# Reading a Nanobody Interface on a Deazaflavin-Dependent Oxidoreductase, One Substitution at a Time

A tryptophan near the start of the target's chain is the landmark of this site. It is large, aromatic and within reach of the binder, and it stands beside a short polar stretch. Further along the surface lie a greasy patch built from strands and a phenylalanine-bearing loop, then a loop of very small residues, then a helix offering more aromatic surface. A good binder has to satisfy all of these neighbours at once.

The target is a bacterial deazaflavin-dependent oxidoreductase of the nitroreductase family, and the binder is a nanobody, a single antibody domain that grips mainly through three loops, CDR1, CDR2 and CDR3. Every structure and every change in binding described here is a model's computed prediction; none has been observed in an experiment.

Target sequence: MSDWNAQVIAEFRANGGKVGGPFEGAPMIIVHAVGAKTGAVREVPLVYLPEDDGTMVIIASAGGAPKHPAWYHNLKANPRIEVEVGTERFAVTAEEIRDEERDLLWERIVAWRPGFGEYQEKTDRIIPLFRLT

Starting nanobody sequence: EVKLVESGGGLVQPGGSLRLSCAASGSITRYDELGWYRQTPGKQRDLVADITSGGSTNYGDSVKGRFTISRDNTKNTVYLQMNSLKPEDTAVYYCYGQIVADIGYWGQGTQVTVSS

A model of the two together, with the target as the first chain:
Amino acid sequence: MSDWNAQVIAEFRANGGKVGGPFEGAPMIIVHAVGAKTGAVREVPLVYLPEDDGTMVIIASAGGAPKHPAWYHNLKANPRIEVEVGTERFAVTAEEIRDEERDLLWERIVAWRPGFGEYQEKTDRIIPLFRLT
Amino acid sequence: EVKLVESGGGLVQPGGSLRLSCAASGSITRYDELGWYRQTPGKQRDLVADITSGGSTNYGDSVKGRFTISRDNTKNTVYLQMNSLKPEDTAVYYCYGQIVADIGYWGQGTQVTVSS
């Protein structure tokens, strides 16, 4: 884990789930991803899109890289995970959002944070979305 | 502002060597993963090599045994040593760095041309 990732996680936990800098004002989540091969848990801080029903959407953008981030594969293999939001830690199930529902949600995501659209421009990979329920 | 700046590209004969450098504007210890991708016209960027903050390395199949990635945290620089170069290695080489799972940064690229 990088010292920046560790700083983000420490700040998140110290400030009720809030992180400054490039994440100022962004809803933040820590995903406890379970390694597909190793079973080891890795803490992954992400921005998420909150939904009206209390579910959350996370985005496997990897900065527009041509391969999915490692946590994408881990969530596909081990979809029952724990997350931290605010000061709470609880279990969710990750389900990949597909097809027309994915595309409609993607439009909302880009309108909300245009940088995700810029990432999609760098790759032919369709950036995956997960719903956490 | 985060910047990644590549250097060291150029024209080289088959069988030759080049060393690419990627200088980061801030500490490279902030990155979970740093690496090199390459791109030819009309294709997406392909992984060449990456290195994690813990020092683990990964290589594209076509470059294994010929290319070596390394990092120097004191100079905030990542290197790609490219040996036994082939015409197929001709591409624009991009430095890539990831600080959190959904944020990544790319350099502007440096051209490598392997030709006699």

Residues are numbered sequentially along each chain, so the nanobody numbers do not follow an antibody scheme.

In the starting model, the binder's CDR1 lies near target residues Ser2, Asp3, Trp4 and Asn5. Its CDR3 reaches Phe23, Pro45 and Leu46 in the greasy patch, and also the small-residue loop around Ala62 and Ala65. Each trial below changes the reference, meaning the best design so far. A substitution is carried forward only if it improves on that reference.

## Trial 1: Asp32Asn with Ser53Asp

The Asp32Asn and Ser53Asp variant is predicted to bind the target far better than the starting design, so both substitutions enter the reference.

Binder residue 32 is in CDR1. As aspartate, its side chain hydrogen-bonds to Ser2, through both side chain and backbone, and to Asn5. As asparagine it keeps only the bond to Asn5. Binder residue 53 is in CDR2, where serine makes only slight contact with Met1 and Ser2. Aspartate there packs against Ser2, hydrogen-bonds to it, and also bonds to the backbone of Asp3 and Trp4.

The new polar contacts at position 53 plausibly contribute, since a charged side chain can bond well to exposed backbone. The two changes arrive together, however, so neither can be credited alone.

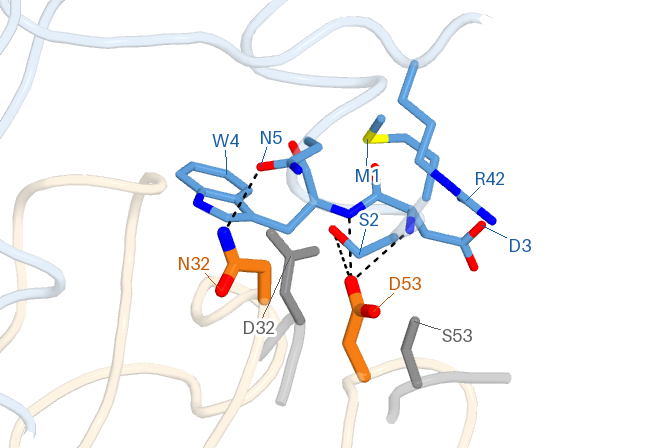
Asp32Asn and Ser53Asp beside target residues Met1, Ser2, Asp3, Trp4, Asn5 and Arg42, with the old side chains gray, the new ones orange and the target's residues blue. In every panel, a dashed line is a polar contact in that particular model; the text follows the consensus of the predictions, so the two can differ.

## Trial 2: Tyr31His

Introduce Tyr31His and what you get is a large predicted decline in binding. The reference keeps Tyr31.

This CDR1 residue sits at the edge of the interface. Tyrosine only grazes the target's Trp4, and histidine does the same. Elsewhere, the binder's Ile103 loses its packing on Val47, while Ile28 gains contact with Pro22 and Arg30 gains a hydrogen bond to Gln7.

These modest exchanges do not account for so large a drop. The honest reading is that the contacts leave it unexplained.

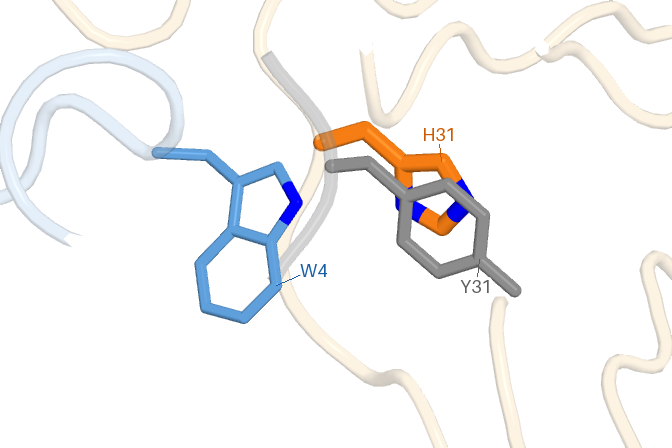
Tyr31His beside the target's Trp4.

## Trial 3: Gly104Ala

Assessed with Gly104Ala, the binder is predicted to outperform the reference, and alanine is carried forward.

Position 104 is in CDR3, close to the target's Gly63 and Tyr119. Its backbone hydrogen-bonds to Tyr119, and that bond survives the substitution. Around it, the binder's Tyr37 gains packing on Ala65 and Asp102 gains packing on Val47, while Tyr96 gives up its contact with Gly63.

A likely reason is size: alanine adds a single methyl group, a little nonpolar surface that this tight spot can apparently hold without losing the backbone bond.

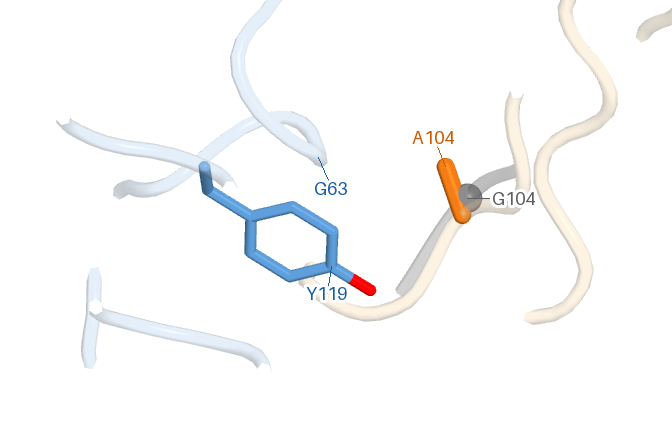
Gly104Ala beside target residues Gly63 and Tyr119.

## Trial 4: Ile103Trp

Ile103Trp makes predicted binding much weaker, so isoleucine stays.

This CDR3 side chain packs between Val47, on a target strand, and Phe116, on a target helix. Tryptophan still touches Val47 and adds Pro22 and Phe23, but it loses Phe116. The disturbance spreads: the binder's Arg30 loses its backbone hydrogen bond to Trp4, and Asn32 loses its bond to Asn5.

Tryptophan's bulk is the probable problem. It finds greasy neighbours, yet seems to demand more room than the site gives while the rest of the interface stays in place.

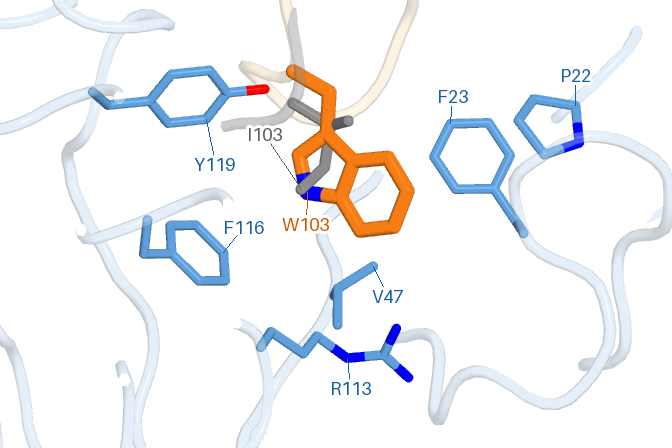
Ile103Trp beside target residues Pro22, Phe23, Val47, Arg113, Phe116 and Tyr119.

## Trial 5: Tyr105Arg

The Tyr105Arg variant is predicted to bind the target about as well as the reference. With no gain to keep, Tyr105 remains.

Although position 105 is in CDR3, it lies at the margin, where tyrosine makes only a glancing contact with Pro22. Arginine does no more. Some packing by the binder's Tyr37, Ile99 and Asp102 disappears, while Asn32 gains a hydrogen bond to the backbone of Asn5.

Swapping an aromatic side chain for a charged one probably matters little here because neither engages the target closely.

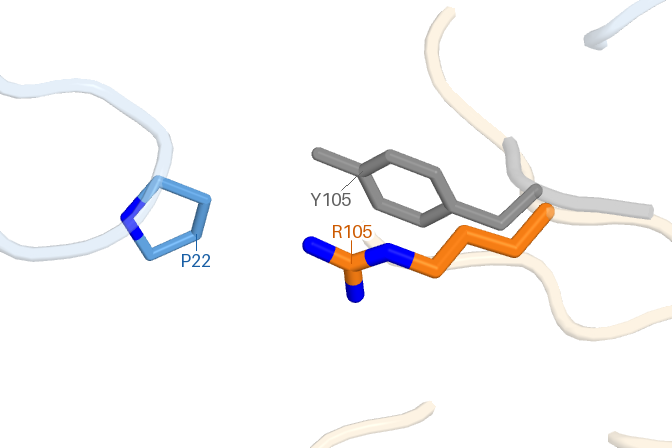
Tyr105Arg beside the target's Pro22.

## Trial 6: Asp102Arg

Introduce Asp102Arg and what you get is a large predicted decline in binding. Aspartate is retained.

In the reference, this CDR3 residue does several jobs. Its side chain hydrogen-bonds to the backbone of Val47 and packs against Leu46 and Val47, while its own backbone bonds to Ser61. With arginine, the model cannot settle on a trustworthy placement for the binder, so no replacement contacts can be described.

The substitution reverses the charge and lengthens the side chain, so arginine probably cannot stand in for the compact, acidic group.

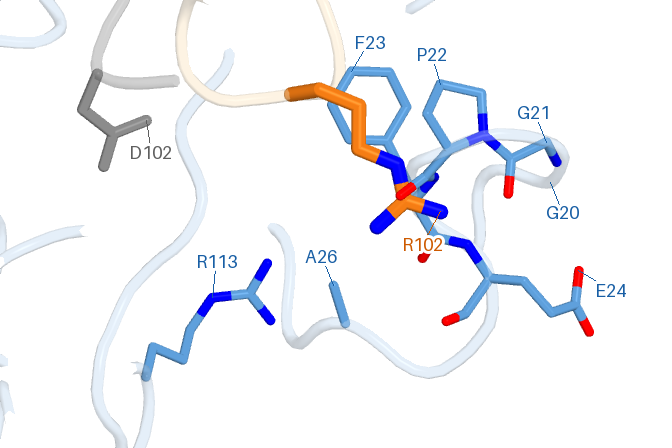
Asp102Arg, laid onto the earlier design's pose, beside target residues Gly20, Gly21, Pro22, Phe23, Glu24, Ala26 and Arg113.

## Trial 7: Val100Ile

Assessed with Val100Ile, the binder is predicted to outperform the reference. Isoleucine joins the design.

Position 100, in CDR3, faces the greasy patch. Valine packs on Phe23 and Pro45; isoleucine keeps both and adds Val8 and Leu46. Elsewhere, the binder's Asn32 gains a hydrogen bond to the backbone of Asn5, and Asp102 loses packing on Val47.

The simplest inference is that one extra carbon lets the side chain cover more nonpolar surface without introducing any polarity.

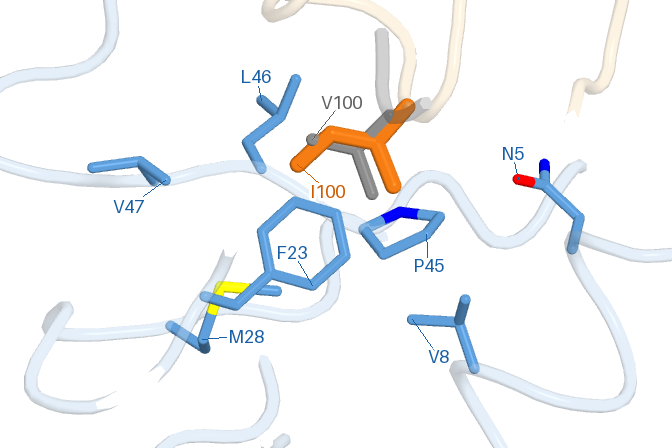
Val100Ile beside target residues Asn5, Val8, Phe23, Met28, Pro45, Leu46 and Val47.

## Trial 8: Ala104Ile

Ala104Ile makes predicted binding much weaker, and alanine holds its place.

The reference alanine packs on Gly63 while its backbone hydrogen-bonds to Tyr119. Isoleucine preserves both contacts and adds Ala62. The losses appear at a distance: the binder's framework residue Gln44 no longer bonds to Thr123 or to the backbone of Asp124, and no longer packs on Asp124.

A branched side chain of this size may push the binder slightly out of position, gaining a local contact at the expense of others.

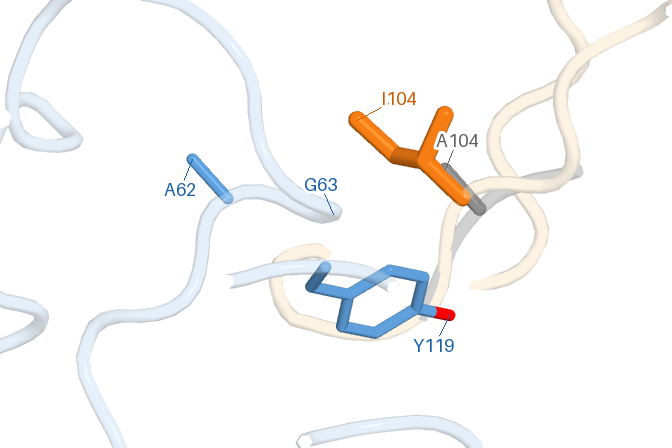
Ala104Ile beside target residues Ala62, Gly63 and Tyr119.

## Trial 9: Ala104Val

The Ala104Val variant is predicted to bind the target worse than the reference, so it is set aside.

Valine again keeps the packing on Gly63 and the backbone bond to Tyr119, and it adds packing on Tyr119. Meanwhile the binder's Tyr96 loses both its hydrogen bond to the backbone of Ala62 and its packing on Ala65. Trp106 gains contact with Gly63.

Size again offers a plausible reason: even this smaller branched side chain seems to crowd the neighbouring contacts.

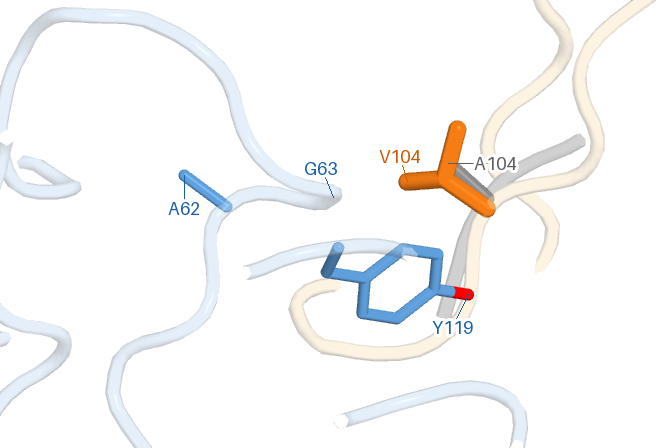
Ala104Val beside target residues Ala62, Gly63 and Tyr119.

## Trial 10: Asn32Arg with Asp53Leu

Introduce Asn32Arg and Asp53Leu together and what you get is a predicted decline in binding. Neither is adopted.

In the reference, Asn32 packs on Asn5 and hydrogen-bonds to both its side chain and its backbone. Arginine retains a bond to Asn5 and packs on Trp4 instead. Asp53 packs on Asp3 and bonds to the backbone of Trp4; leucine keeps only the packing. Farther away, Gln44 loses its bonds to Thr123 and to the backbone of Asp124.

Leucine's nonpolar side chain cannot replace the lost hydrogen bond, which may explain part of the decline, but the pair does not reveal each substitution's share.

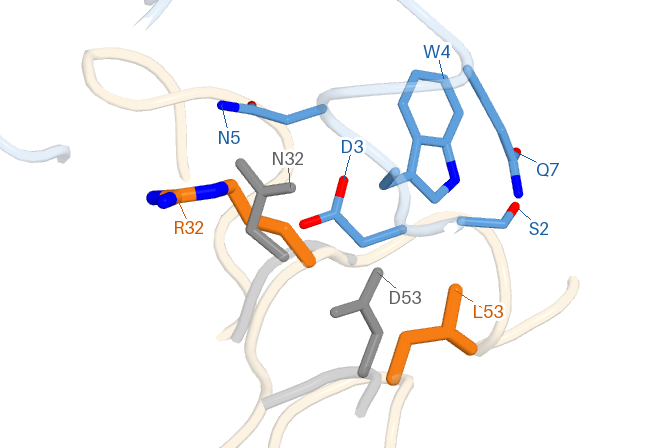
Asn32Arg and Asp53Leu beside target residues Ser2, Asp3, Trp4, Asn5 and Gln7.

## Trial 11: Asn32Asp with Tyr96Asp

Assessed with Asn32Asp and Tyr96Asp, the binder is predicted to underperform the reference by a wide margin. Asn32 and Tyr96 both stay.

The first substitution restores the starting residue in CDR1, giving up an asparagine that bonds closely with Asn5. The second removes a CDR3 tyrosine that packs on Ala65 and hydrogen-bonds to the backbone of Ala62. The model gives no reliable arrangement for the doubly changed binder, so its new contacts are unknown.

Aspartate lacks tyrosine's aromatic surface, a plausible source of trouble at position 96, though the two effects cannot be separated.

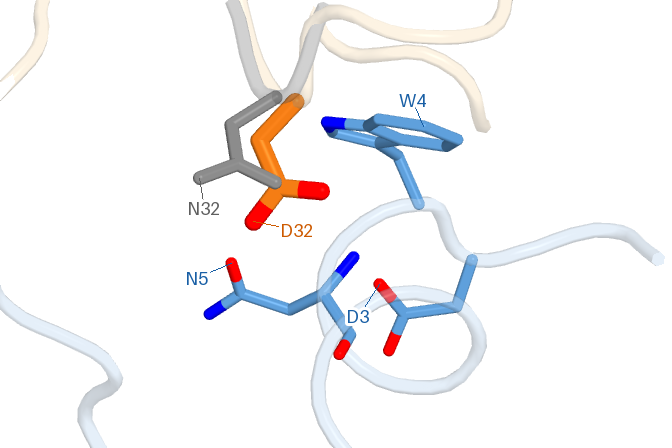
Asn32Asp, from the variant that also carries Tyr96Asp, laid onto the earlier design's pose beside target residues Asp3, Trp4 and Asn5.

## Trial 12: Ile103Tyr

Ile103Tyr makes predicted binding no different, and the reference keeps isoleucine.

Tyrosine maintains the packing on Val47 and Phe116 and adds Phe23. In exchange, the binder's Ile99 loses its contact with Pro22.

Tyrosine is aromatic and large, but smaller than tryptophan, and here it holds on to Phe116. That may be why this position tolerates it, with the gain and loss roughly cancelling.

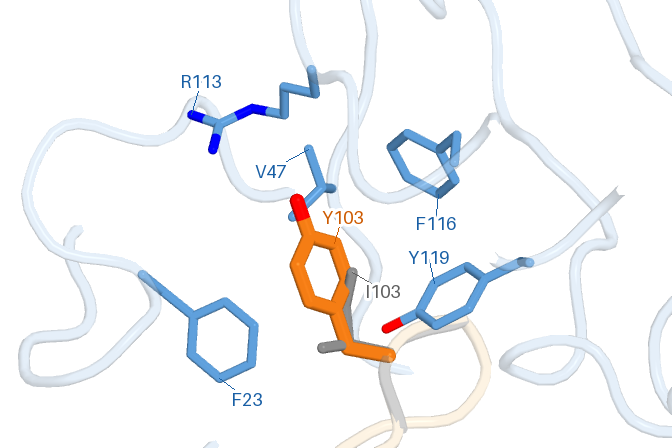
Ile103Tyr beside target residues Phe23, Val47, Arg113, Phe116 and Tyr119.

## Trial 13: Ile103Lys

The Ile103Lys variant is predicted to bind the target far worse than the reference. Isoleucine remains.

The substitution puts a positively charged side chain where isoleucine packs on Val47 and Phe116. The model finds no dependable placement for the resulting binder, so the fate of those contacts cannot be read.

The likely reason is polarity: burying a charge against nonpolar neighbours is costly unless something compensates for it.

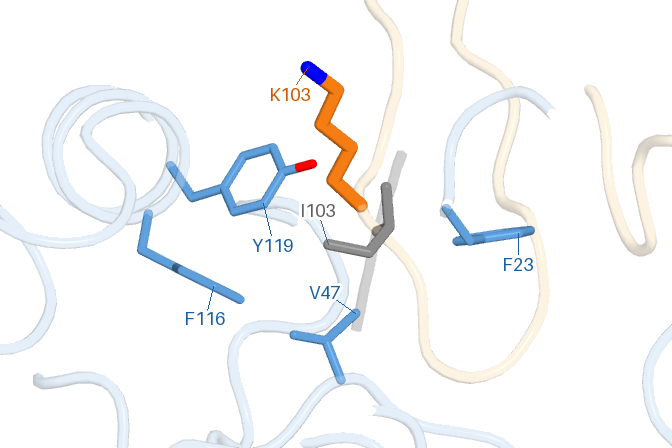
Ile103Lys, laid onto the earlier design's pose, beside target residues Phe23, Val47, Phe116 and Tyr119.

## Trial 14: Ile100Leu

Introduce Ile100Leu and what you get is no clear predicted shift in binding. The reference is unchanged.

Both side chains pack on Phe23, Pro45 and Leu46. Isoleucine also reaches Val8, whereas leucine reaches Met28. The binder's Ile103 loses its contact with Phe116.

Leucine and isoleucine are equally greasy and contain the same number of atoms, so it is reasonable that one can substitute for the other here.

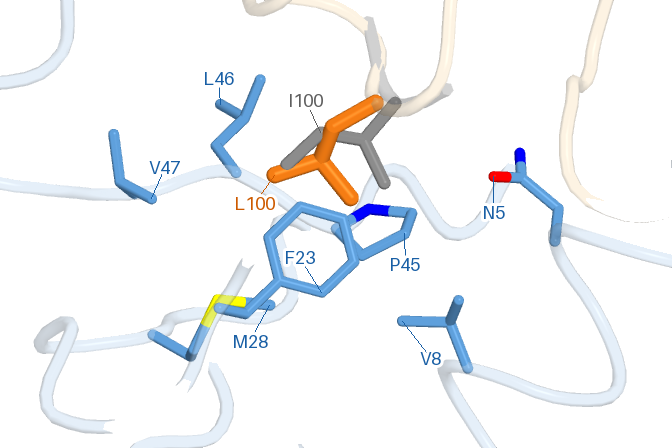
Ile100Leu beside target residues Asn5, Val8, Phe23, Met28, Pro45, Leu46 and Val47.

## Trial 15: Tyr31Met

Assessed with Tyr31Met, the binder is predicted to perform like the reference, so Tyr31 stays.

Methionine, like tyrosine, only brushes Trp4. The binder's Tyr96 loses its packing on Ala65, with no evident predicted penalty overall.

An aromatic ring therefore seems unnecessary at position 31. That makes the poor prediction for histidine specific to histidine, and the contacts still do not say why.

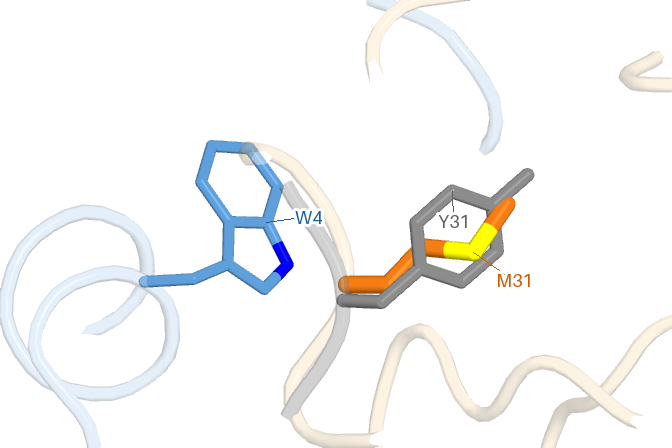
Tyr31Met beside the target's Trp4.

## The Design That Emerges

The overall best design carries Asp32Asn, Ser53Asp, Val100Ile and Gly104Ala. It is predicted to bind far better than the starting nanobody, and its modelled interface is confident.

Final nanobody sequence: EVKLVESGGGLVQPGGSLRLSCAASGSITRYNELGWYRQTPGKQRDLVADITDGGSTNYGDSVKGRFTISRDNTKNTVYLQMNSLKPEDTAVYYCYGQIIADIAYWGQGTQVTVSS

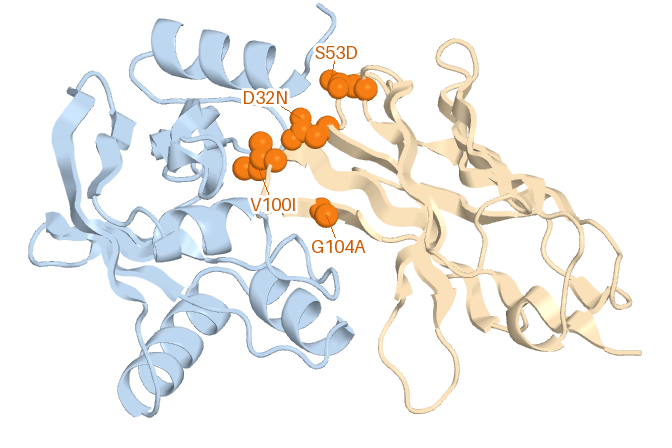
The whole final complex, with the target pale blue, the binder pale orange and the side chains that differ from the start shown as orange spheres.

## What This Target Wants from a Binder

The predictions favor a polar grip at the target's N-terminal end. Asparagine at binder position 32 bonds with Asn5, and aspartate at 53 bonds to the backbone of Trp4. Replacing them together with arginine and leucine is predicted to weaken binding, but every trial at these positions involves a pair, so their separate contributions remain open.

In the greasy patch, position 100 favors a nonpolar side chain that fills the space among Phe23, Pro45 and Leu46. Isoleucine is predicted to improve on valine, and leucine to match isoleucine. Position 103 favors isoleucine or tyrosine against Val47 and Phe116; tryptophan and lysine are best avoided.

Position 104, beside Gly63 and Tyr119, favors alanine. Glycine, valine and isoleucine all fare worse in the predictions, which suggests that a small side chain is welcome and a branched one is not. At position 102, keep the aspartate that bonds to the backbone of Val47, and avoid arginine.

Tyrosine at 96 looks worth keeping for its contacts with Ala62 and Ala65, although its only test is part of a pair. At the margins, position 105 accepts tyrosine or arginine, and 31 accepts tyrosine or methionine but not histidine. A slight contact, then, does not guarantee that a position is free to change.